Researcher: The surface this antibody Fv covers is a group of helices and adjoining loops, with both nonpolar and charged side chains, on a bacterial anti-sigma factor antagonist.

The target is MEIKKIDKKKFIIVKVSGRLDASTAPLYEEKCRSFIVEGHNKMIIDLNDLEYISSAGLRSILSIGKKIKSNNGKYLFCNLQPMVSDVFKISGFNAIFPVFNTLEDAIEEI

The starting binder is VH: EVQLLESGGGVVQPGGSLRLSCAASGFTFSYFAMNWVRQAPGRGLEWVSAIGEDLDSTYYADSVKGRFTISRDNSKNTLYLQMNSLRAEDTAVYYCAKASILVVAGLLHDSMDYWGQGTLVTVSS VL: DIVMTQSPLSLPVTPGEPASISCRSSQSLLDSYGGTNLDWYLQKPGQSPQLLIYLASYRYSGVPDRFSGSGSGTDFTLKISRVEAEDVGVYYCMQAYSDPKTFGQGTRLEIK

Predicted structure:
Amino acid sequence: MEIKKIDKKKFIIVKVSGRLDASTAPLYEEKCRSFIVEGHNKMIIDLNDLEYISSAGLRSILSIGKKIKSNNGKYLFCNLQPMVSDVFKISGFNAIFPVFNTLEDAIEEI
Amino acid sequence: EVQLLESGGGVVQPGGSLRLSCAASGFTFSYFAMNWVRQAPGRGLEWVSAIGEDLDSTYYADSVKGRFTISRDNSKNTLYLQMNSLRAEDTAVYYCAKASILVVAGLLHDSMDYWGQGTLVTVSS
Amino acid sequence: DIVMTQSPLSLPVTPGEPASISCRSSQSLLDSYGGTNLDWYLQKPGQSPQLLIYLASYRYSGVPDRFSGSGSGTDFTLKISRVEAEDVGVYYCMQAYSDPKTFGQGTRLEIK
């Protein structure tokens, strides 16, 4: 799993690639918490290159979402591949977090 | 209509081996963790093992560690339990159970929302 | 291993009356995310277990509202406000806080 940050000054884009599972979820949490410590509480999570997510991955997303919410931030998702999109729907994450088809749509809402 | 159907139970001598299968249908099998839970005749429930959505996350009760191996084949929608070095105390009905993904009040929780009907394993001489 | 202790182990009830089942854990089931990792299951005669309550107090989909769960930390209660004949079976609490997951001994609810 790889994580790239793109700083847009008023928000950041976080690109996550590979797999978000039990072995990689701690890295996702660590990186996103460090971004929050740096003062970034508005995030677009671009999942275009994320191929897989497990329940451990969902927990890591939810943990970061709680922290961003406590800081009155924004936490948006875009570009979900079919498997990841299905898991978000099954888990009810679409009702909790804004999900967009494209990065451009997410940018318009952040 | 989630369905789970266990098979492979039977009578085996102590020290023997048996492989249980659980055929899954009515849901996307590869999205969910799976569990084995057993119940000795006239007794309560005992959790045995779990396997995550990926193949690398396996968990075992201490009573079965080193003797039982959980696995899954997502292409066949099938969960397995390989049981080696069987003992009389392993005599039980074995259930497979699907983990749920439950989100409420910002909490994520895995419960066992669907269970199969069970397969009986009897270890006796 | 977390020990789960249920009481009573046998609960005869007249239909229409309330029932209460206690469950106690040997350590707190409250996680760092604020979740109380306690589930309740019912095993009706001749059937597989079914999920009733998760996270101590949330009813699973399709479970009648006469069932309620409460408690936090180490002390938990399942209540049935008005017992019906279909509620007969064995009730188990289970902790999902840490592996291995562990069940209580079960409470057999019977109509008297």

Modeller: All structures and effects on binding here are computed, not measured. Numbering is sequential along each chain. Binder residues carry VH or VL; the others are the target's.

Researcher: After VH L108R, how well does this binder bind?

Modeller: Less well, by prediction. Neither the starting design nor this CDR-H3 variant docks convincingly, so contacts cannot say why.

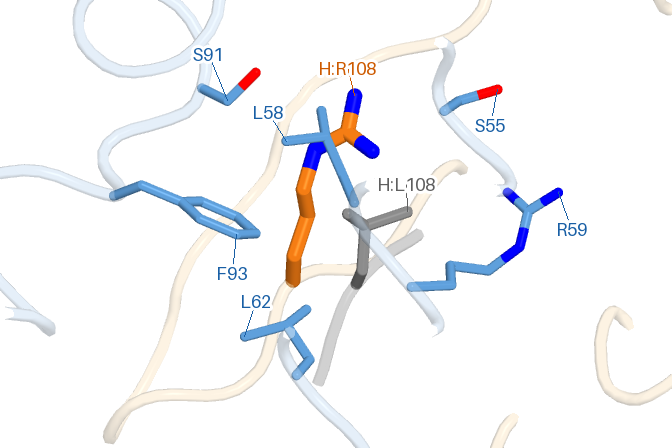
VH L108R near target Leu58, Arg59 and Leu62, with the old side chain gray, the new orange and the target blue. The close-ups each come from a single predicted structure, whose polar contacts are dashed; only those that persist from model to model count as bonds in the text.

Researcher: Is VH Y31S predicted to strengthen or weaken binding?

Modeller: Weaken it. CDR-H1 loses an aromatic ring, but placement stays uncertain.

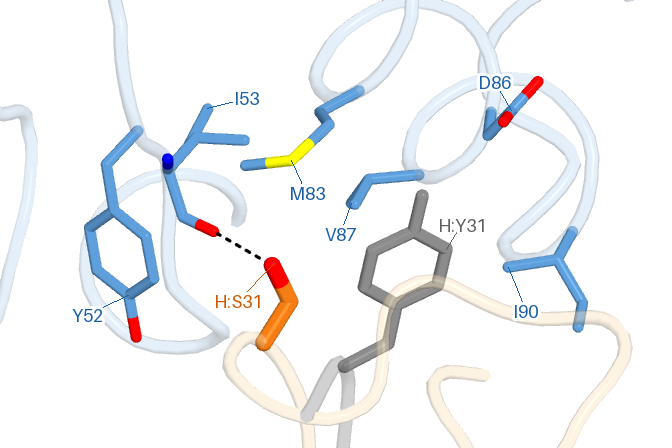
VH Y31S near target Met83, Asp86, Val87 and Ile90.

Researcher: How do VH Y31V, VH L108I and VL Y33F together change affinity?

Modeller: They are expected to lower it, again without a dependable pose to explain it.

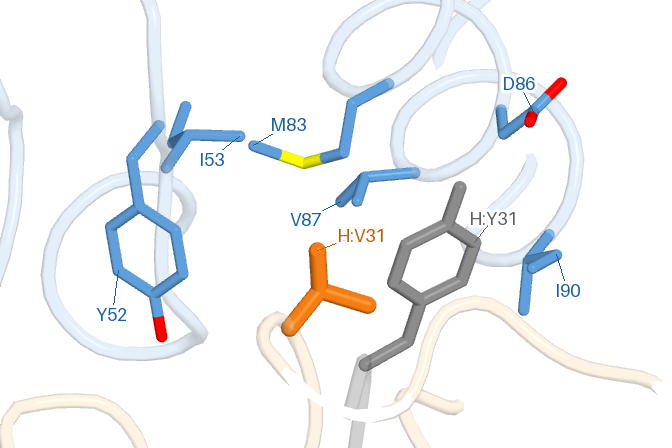
VH Y31V near target Tyr52, Val87 and Ile90.

Researcher: How well does it bind after VH Y31M?

Modeller: Less well, in the model. Methionine is nonpolar and flexible, but the docking remains unresolved.

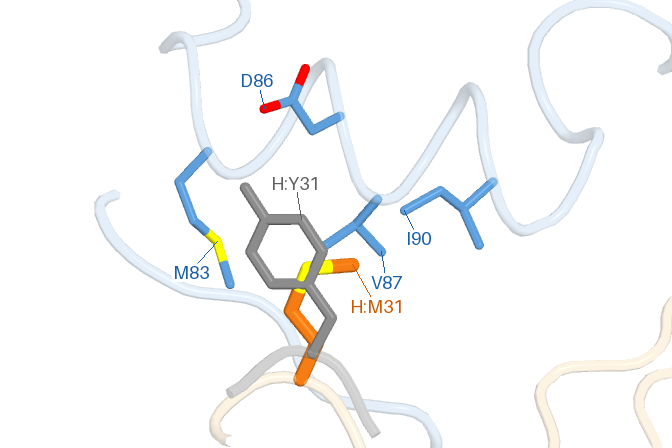
VH Y31M near target Met83, Val87 and Ile90.

Researcher: Does VH L108F strengthen or weaken binding?

Modeller: It is predicted to weaken it, with no reliable contacts to interpret. The starting design remains the baseline.

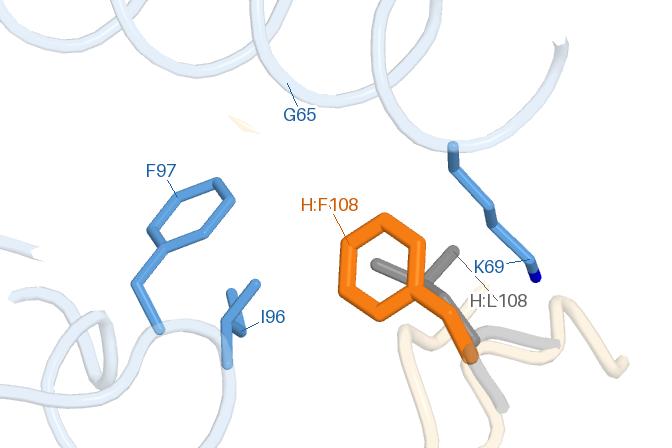
VH L108F near target Lys69, Ile96 and Phe97, with the old binder laid onto the new pose.

Researcher: How do VH F32Y, VH A99N and VL G35S change affinity?

Modeller: They raise predicted affinity greatly, and this becomes the baseline. A credible pose appears, with VH Tyr32 in CDR-H1 against Ile90. VH Asn99 and VL Ser35 make no consistent target contact. They might shape their loops, but the credit cannot be divided.

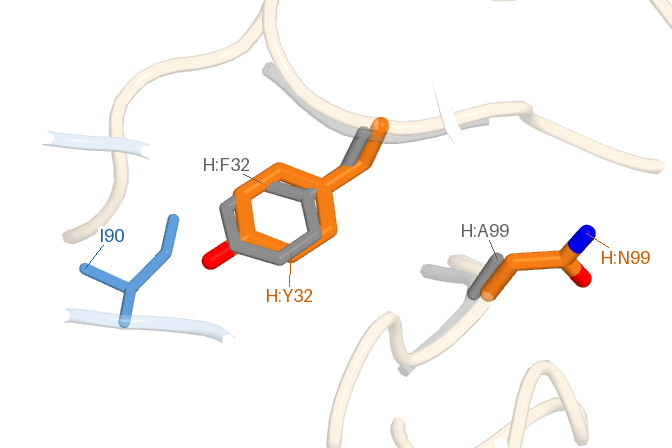
VH F32Y and VH A99N with target Ile90.

Researcher: After VH G106V, how well does it bind?

Modeller: Less well, by prediction. The backbone of VH Gly106 in CDR-H3 hydrogen-bonds to Lys66, whereas valine only grazes Leu62. VH Glu53 also loses its backbone bond to Tyr52. Branching close to the backbone may distort this loop.

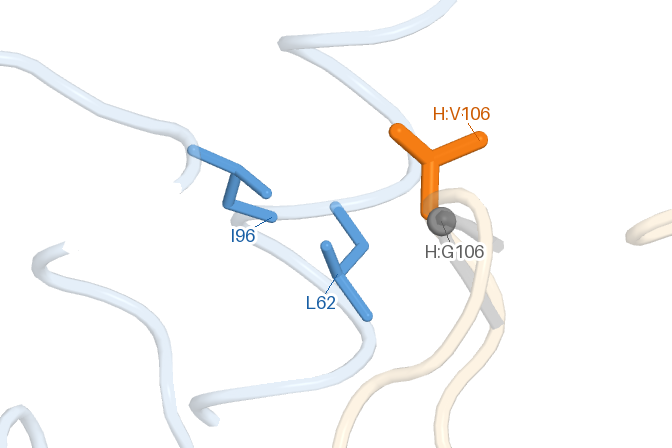
VH G106V near target Leu62 and Ile96.

Researcher: Do VH Y31L, VH L107P and VH D110S strengthen or weaken binding?

Modeller: They are predicted to weaken it sharply, and the pose becomes unreliable. In the baseline, VH Tyr31 lies against Met83, Asp86, Val87 and Ile90 and hydrogen-bonds to Asp86. VH Leu107 brushes Leu62 and Lys66, and VH Asp110 forms a salt bridge with Arg59. Any of these replacements could contribute.

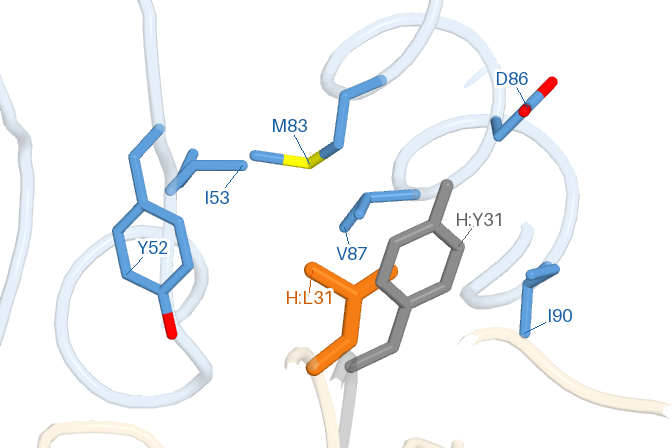
VH Y31L near target Met83, Asp86, Val87 and Ile90.

Researcher: How does VH D110L change affinity?

Modeller: It raises predicted affinity greatly and is carried forward. The Arg59 salt bridge gives way to leucine packing on Ser55. VH Ile101 gains Ser55 and VH Val103 gains Gly92, while VH Leu108 leaves Leu58 and VH Asp54 loses its backbone bond to Tyr52. Burying aspartate costs hydration, so leucine may let CDR-H3 settle more favorably.

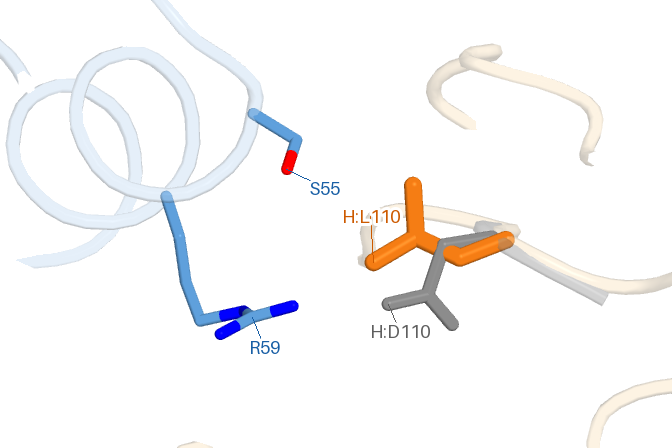
VH D110L with target Ser55 and Arg59.

Researcher: How well does it bind after VH Y31S, VH D54F and VH G106A?

Modeller: Far less well, in the model, with no dependable pose. Removing VH Asp54 in CDR-H2 should ease repulsion from Asp21, and VH Gly106 only skims Leu62. I suspect the lost VH Tyr31 contacts, though this step cannot isolate them.

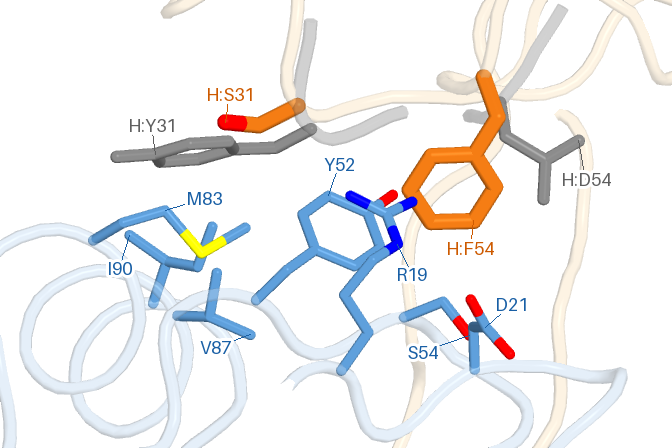
VH D54F and VH Y31S near target Asp21, Tyr52 and Ile90, with the variant laid onto the earlier pose.

Researcher: Does VH Y31I alone strengthen or weaken binding?

Modeller: It is predicted to weaken it greatly. Isoleucine keeps Val87 and Ile90 but loses Met83 and Asp86, including the hydrogen bond. VH Tyr32 and VH Ile101 also come off Ile90. Tyrosine's broad ring and hydroxyl apparently secure this helix in a way a compact nonpolar side chain cannot.

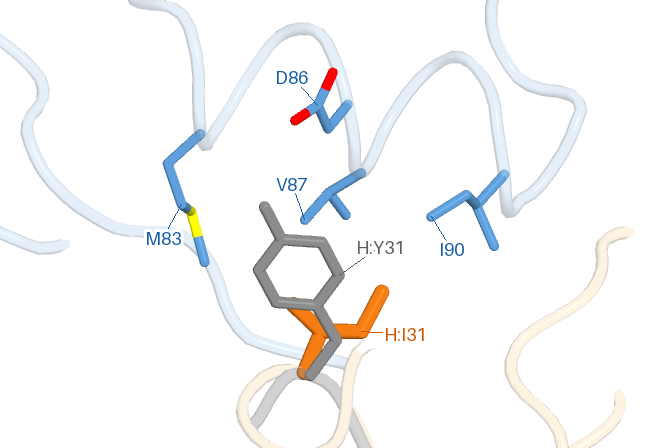
VH Y31I with target Met83, Asp86, Val87 and Ile90.

Researcher: How do VH L102Q, VH G106E and VH L110A change affinity?

Modeller: They are expected to lower it. VH Gln102 trades packing on Ser91 for a hydrogen bond to Ile90's backbone, and VH Glu106 pairs with Lys69. VH Ala110 loses Ser55 and scarcely reaches Arg59. Nearby, VH Ile101 shifts from Ser55 and Leu58 to Ser91, VH Val103 leaves Gly92, and VH Leu108 regains Leu58. The new polar bonds seem not to repay the disturbed packing.

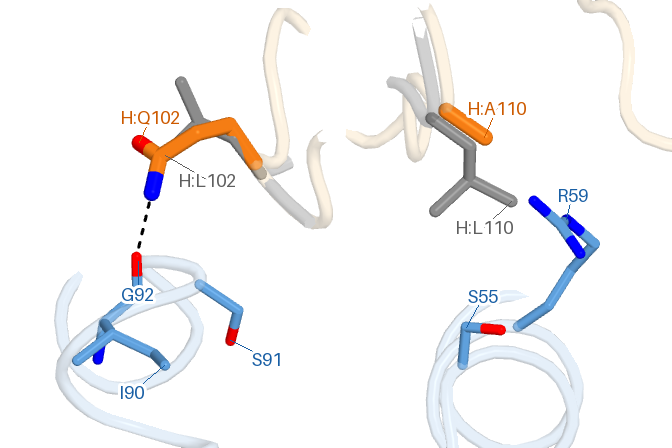
VH L102Q and VH L110A near target Ser55, Arg59, Ile90 and Ser91.

Researcher: After VH I101F, VH V103H and VL Y33F, how well does it bind?

Modeller: Far less well, by prediction. VH Phe101 keeps Ser55, Leu58 and Ile90 and adds Ser91. But VH Val103 nestles among Leu62, Gly92, Phe93 and Ile96, bonded backbone to backbone with Ser91, and histidine retains only Ile96. VL Phe33 in CDR-L1 gains a backbone bond to Lys66 but, lacking the hydroxyl, loses Glu29. Either loss could matter.

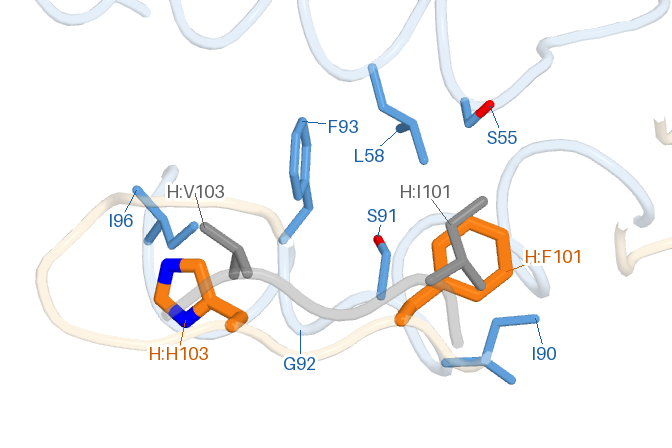
VH V103H and VH I101F near target Leu58, Ser91, Phe93 and Ile96.

Researcher: Does VH V103L strengthen or weaken binding?

Modeller: It is predicted to weaken it. Leucine preserves the Ser91 bond and most of the packing but loses Gly92, and VH Leu108 leaves Ser55. Backbone bonds return from VH Asp54 to Tyr52 and VH Gly106 to Lys66, yet do not compensate. The hollow seems sized for valine.

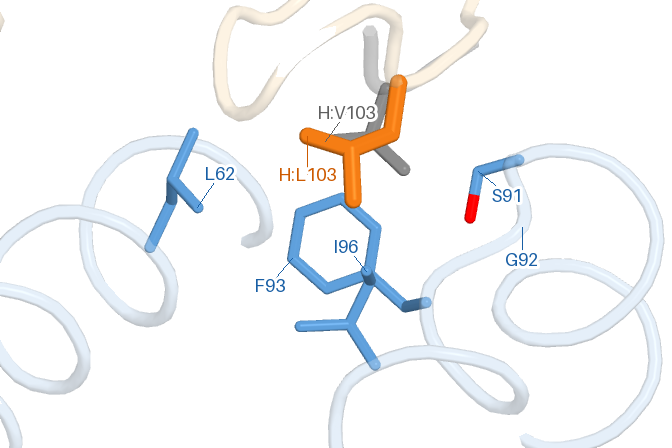
VH V103L with target Leu62, Gly92, Phe93 and Ile96.

Researcher: How do VH L102A, VH G106L and VL P100K change affinity?

Modeller: They raise predicted affinity, making a new baseline. VH Leu106 rests against Lys66, whose long hydrocarbon stem can suit a nonpolar partner. VH Ala102 keeps only faint contact with Ser91, and VL position 100 in CDR-L3 has no steady contact before or after. The added packing is a plausible cause, but is not isolated.

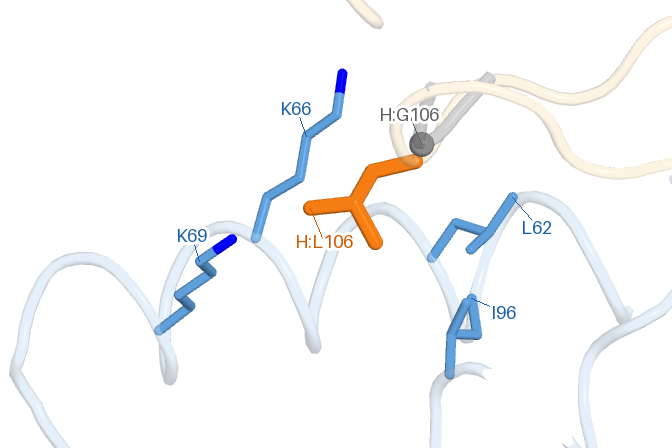
VH G106L near target Leu62, Lys66 and Lys69.

Researcher: How well does it bind after VH L107Q?

Modeller: About as well, in the model, so the baseline stands. Both side chains just brush Leu62 and Lys66, suggesting a peripheral position. A new backbone bond from VH Leu106 to Lys66 brings no evident benefit.

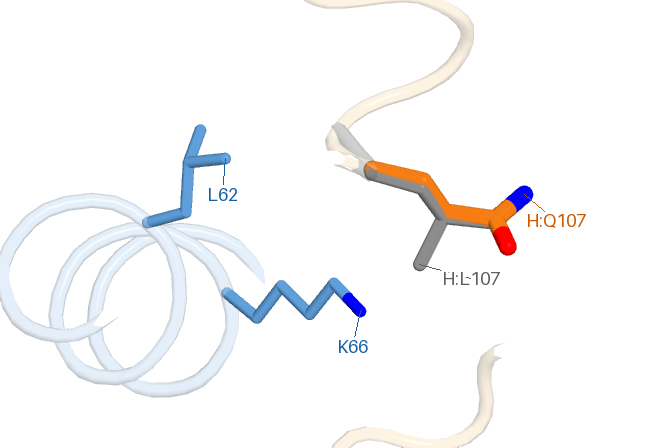
VH L107Q with target Leu62 and Lys66.

Researcher: Do VH Y31N, VH L106W and VL Y33K strengthen or weaken binding?

Modeller: They are predicted to weaken it sharply. VH Trp106 spreads over Gly65, Lys66, Lys69 and Phe97, but VH Asn31 merely grazes Val87 and Ile90. VL Lys33 forms a salt bridge with Glu29 while giving up tyrosine's packing on Glu29, Arg59 and Ser63. VH Leu108 also leaves Leu62. Losing the tyrosines probably outweighs the additions.

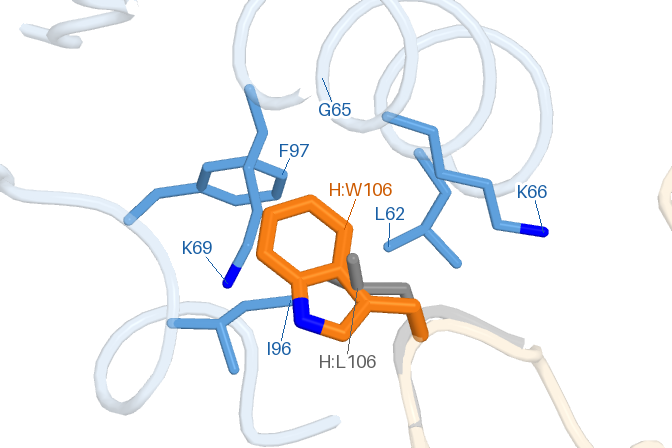
VH L106W near target Gly65, Lys66, Lys69 and Phe97.

Researcher: Which design is best overall?

Modeller: The one carrying VH F32Y, A99N, L102A, G106L and D110L with VL G35S and P100K. It has a confident modelled interface and far better predicted binding than the start.

Its sequence is VH: EVQLLESGGGVVQPGGSLRLSCAASGFTFSYYAMNWVRQAPGRGLEWVSAIGEDLDSTYYADSVKGRFTISRDNSKNTLYLQMNSLRAEDTAVYYCAKNSIAVVALLLHLSMDYWGQGTLVTVSS VL: DIVMTQSPLSLPVTPGEPASISCRSSQSLLDSYGSTNLDWYLQKPGQSPQLLIYLASYRYSGVPDRFSGSGSGTDFTLKISRVEAEDVGVYYCMQAYSDKKTFGQGTRLEIK

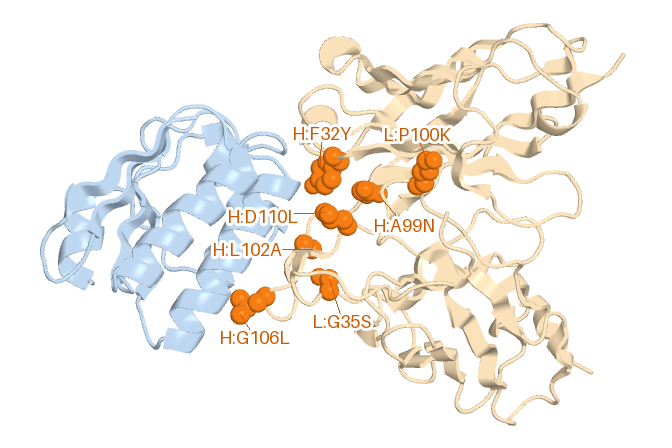
The whole final complex, with the target pale blue, the binder pale orange and side chains differing from the start as orange spheres.

Researcher: What does this target want from a binder?

Modeller: The predictions favor tyrosine at VH 31, spanning Met83 to Ile90 and hydrogen-bonding to Asp86, and a compact valine at VH 103, beside Leu62, Phe93 and Ile96 with its backbone paired to Ser91. They prefer leucine to aspartate at VH 110, against Ser55.

The best model also has VH Tyr32 on Ile90, VH Leu106 on Lys66, VH Leu108 across Ser55, Leu58, Arg59 and Leu62, and VL Tyr33 bonding to Glu29, though their individual worth is less certain. VH Glu53, Asp54 and Leu55 cover the loops around Asp21 and Tyr52, despite the like charges of VH Asp54 and Asp21.

The predictions argue against replacing VH Tyr31, enlarging VH Val103, putting valine at VH 106, or giving up close packing to gain a salt bridge.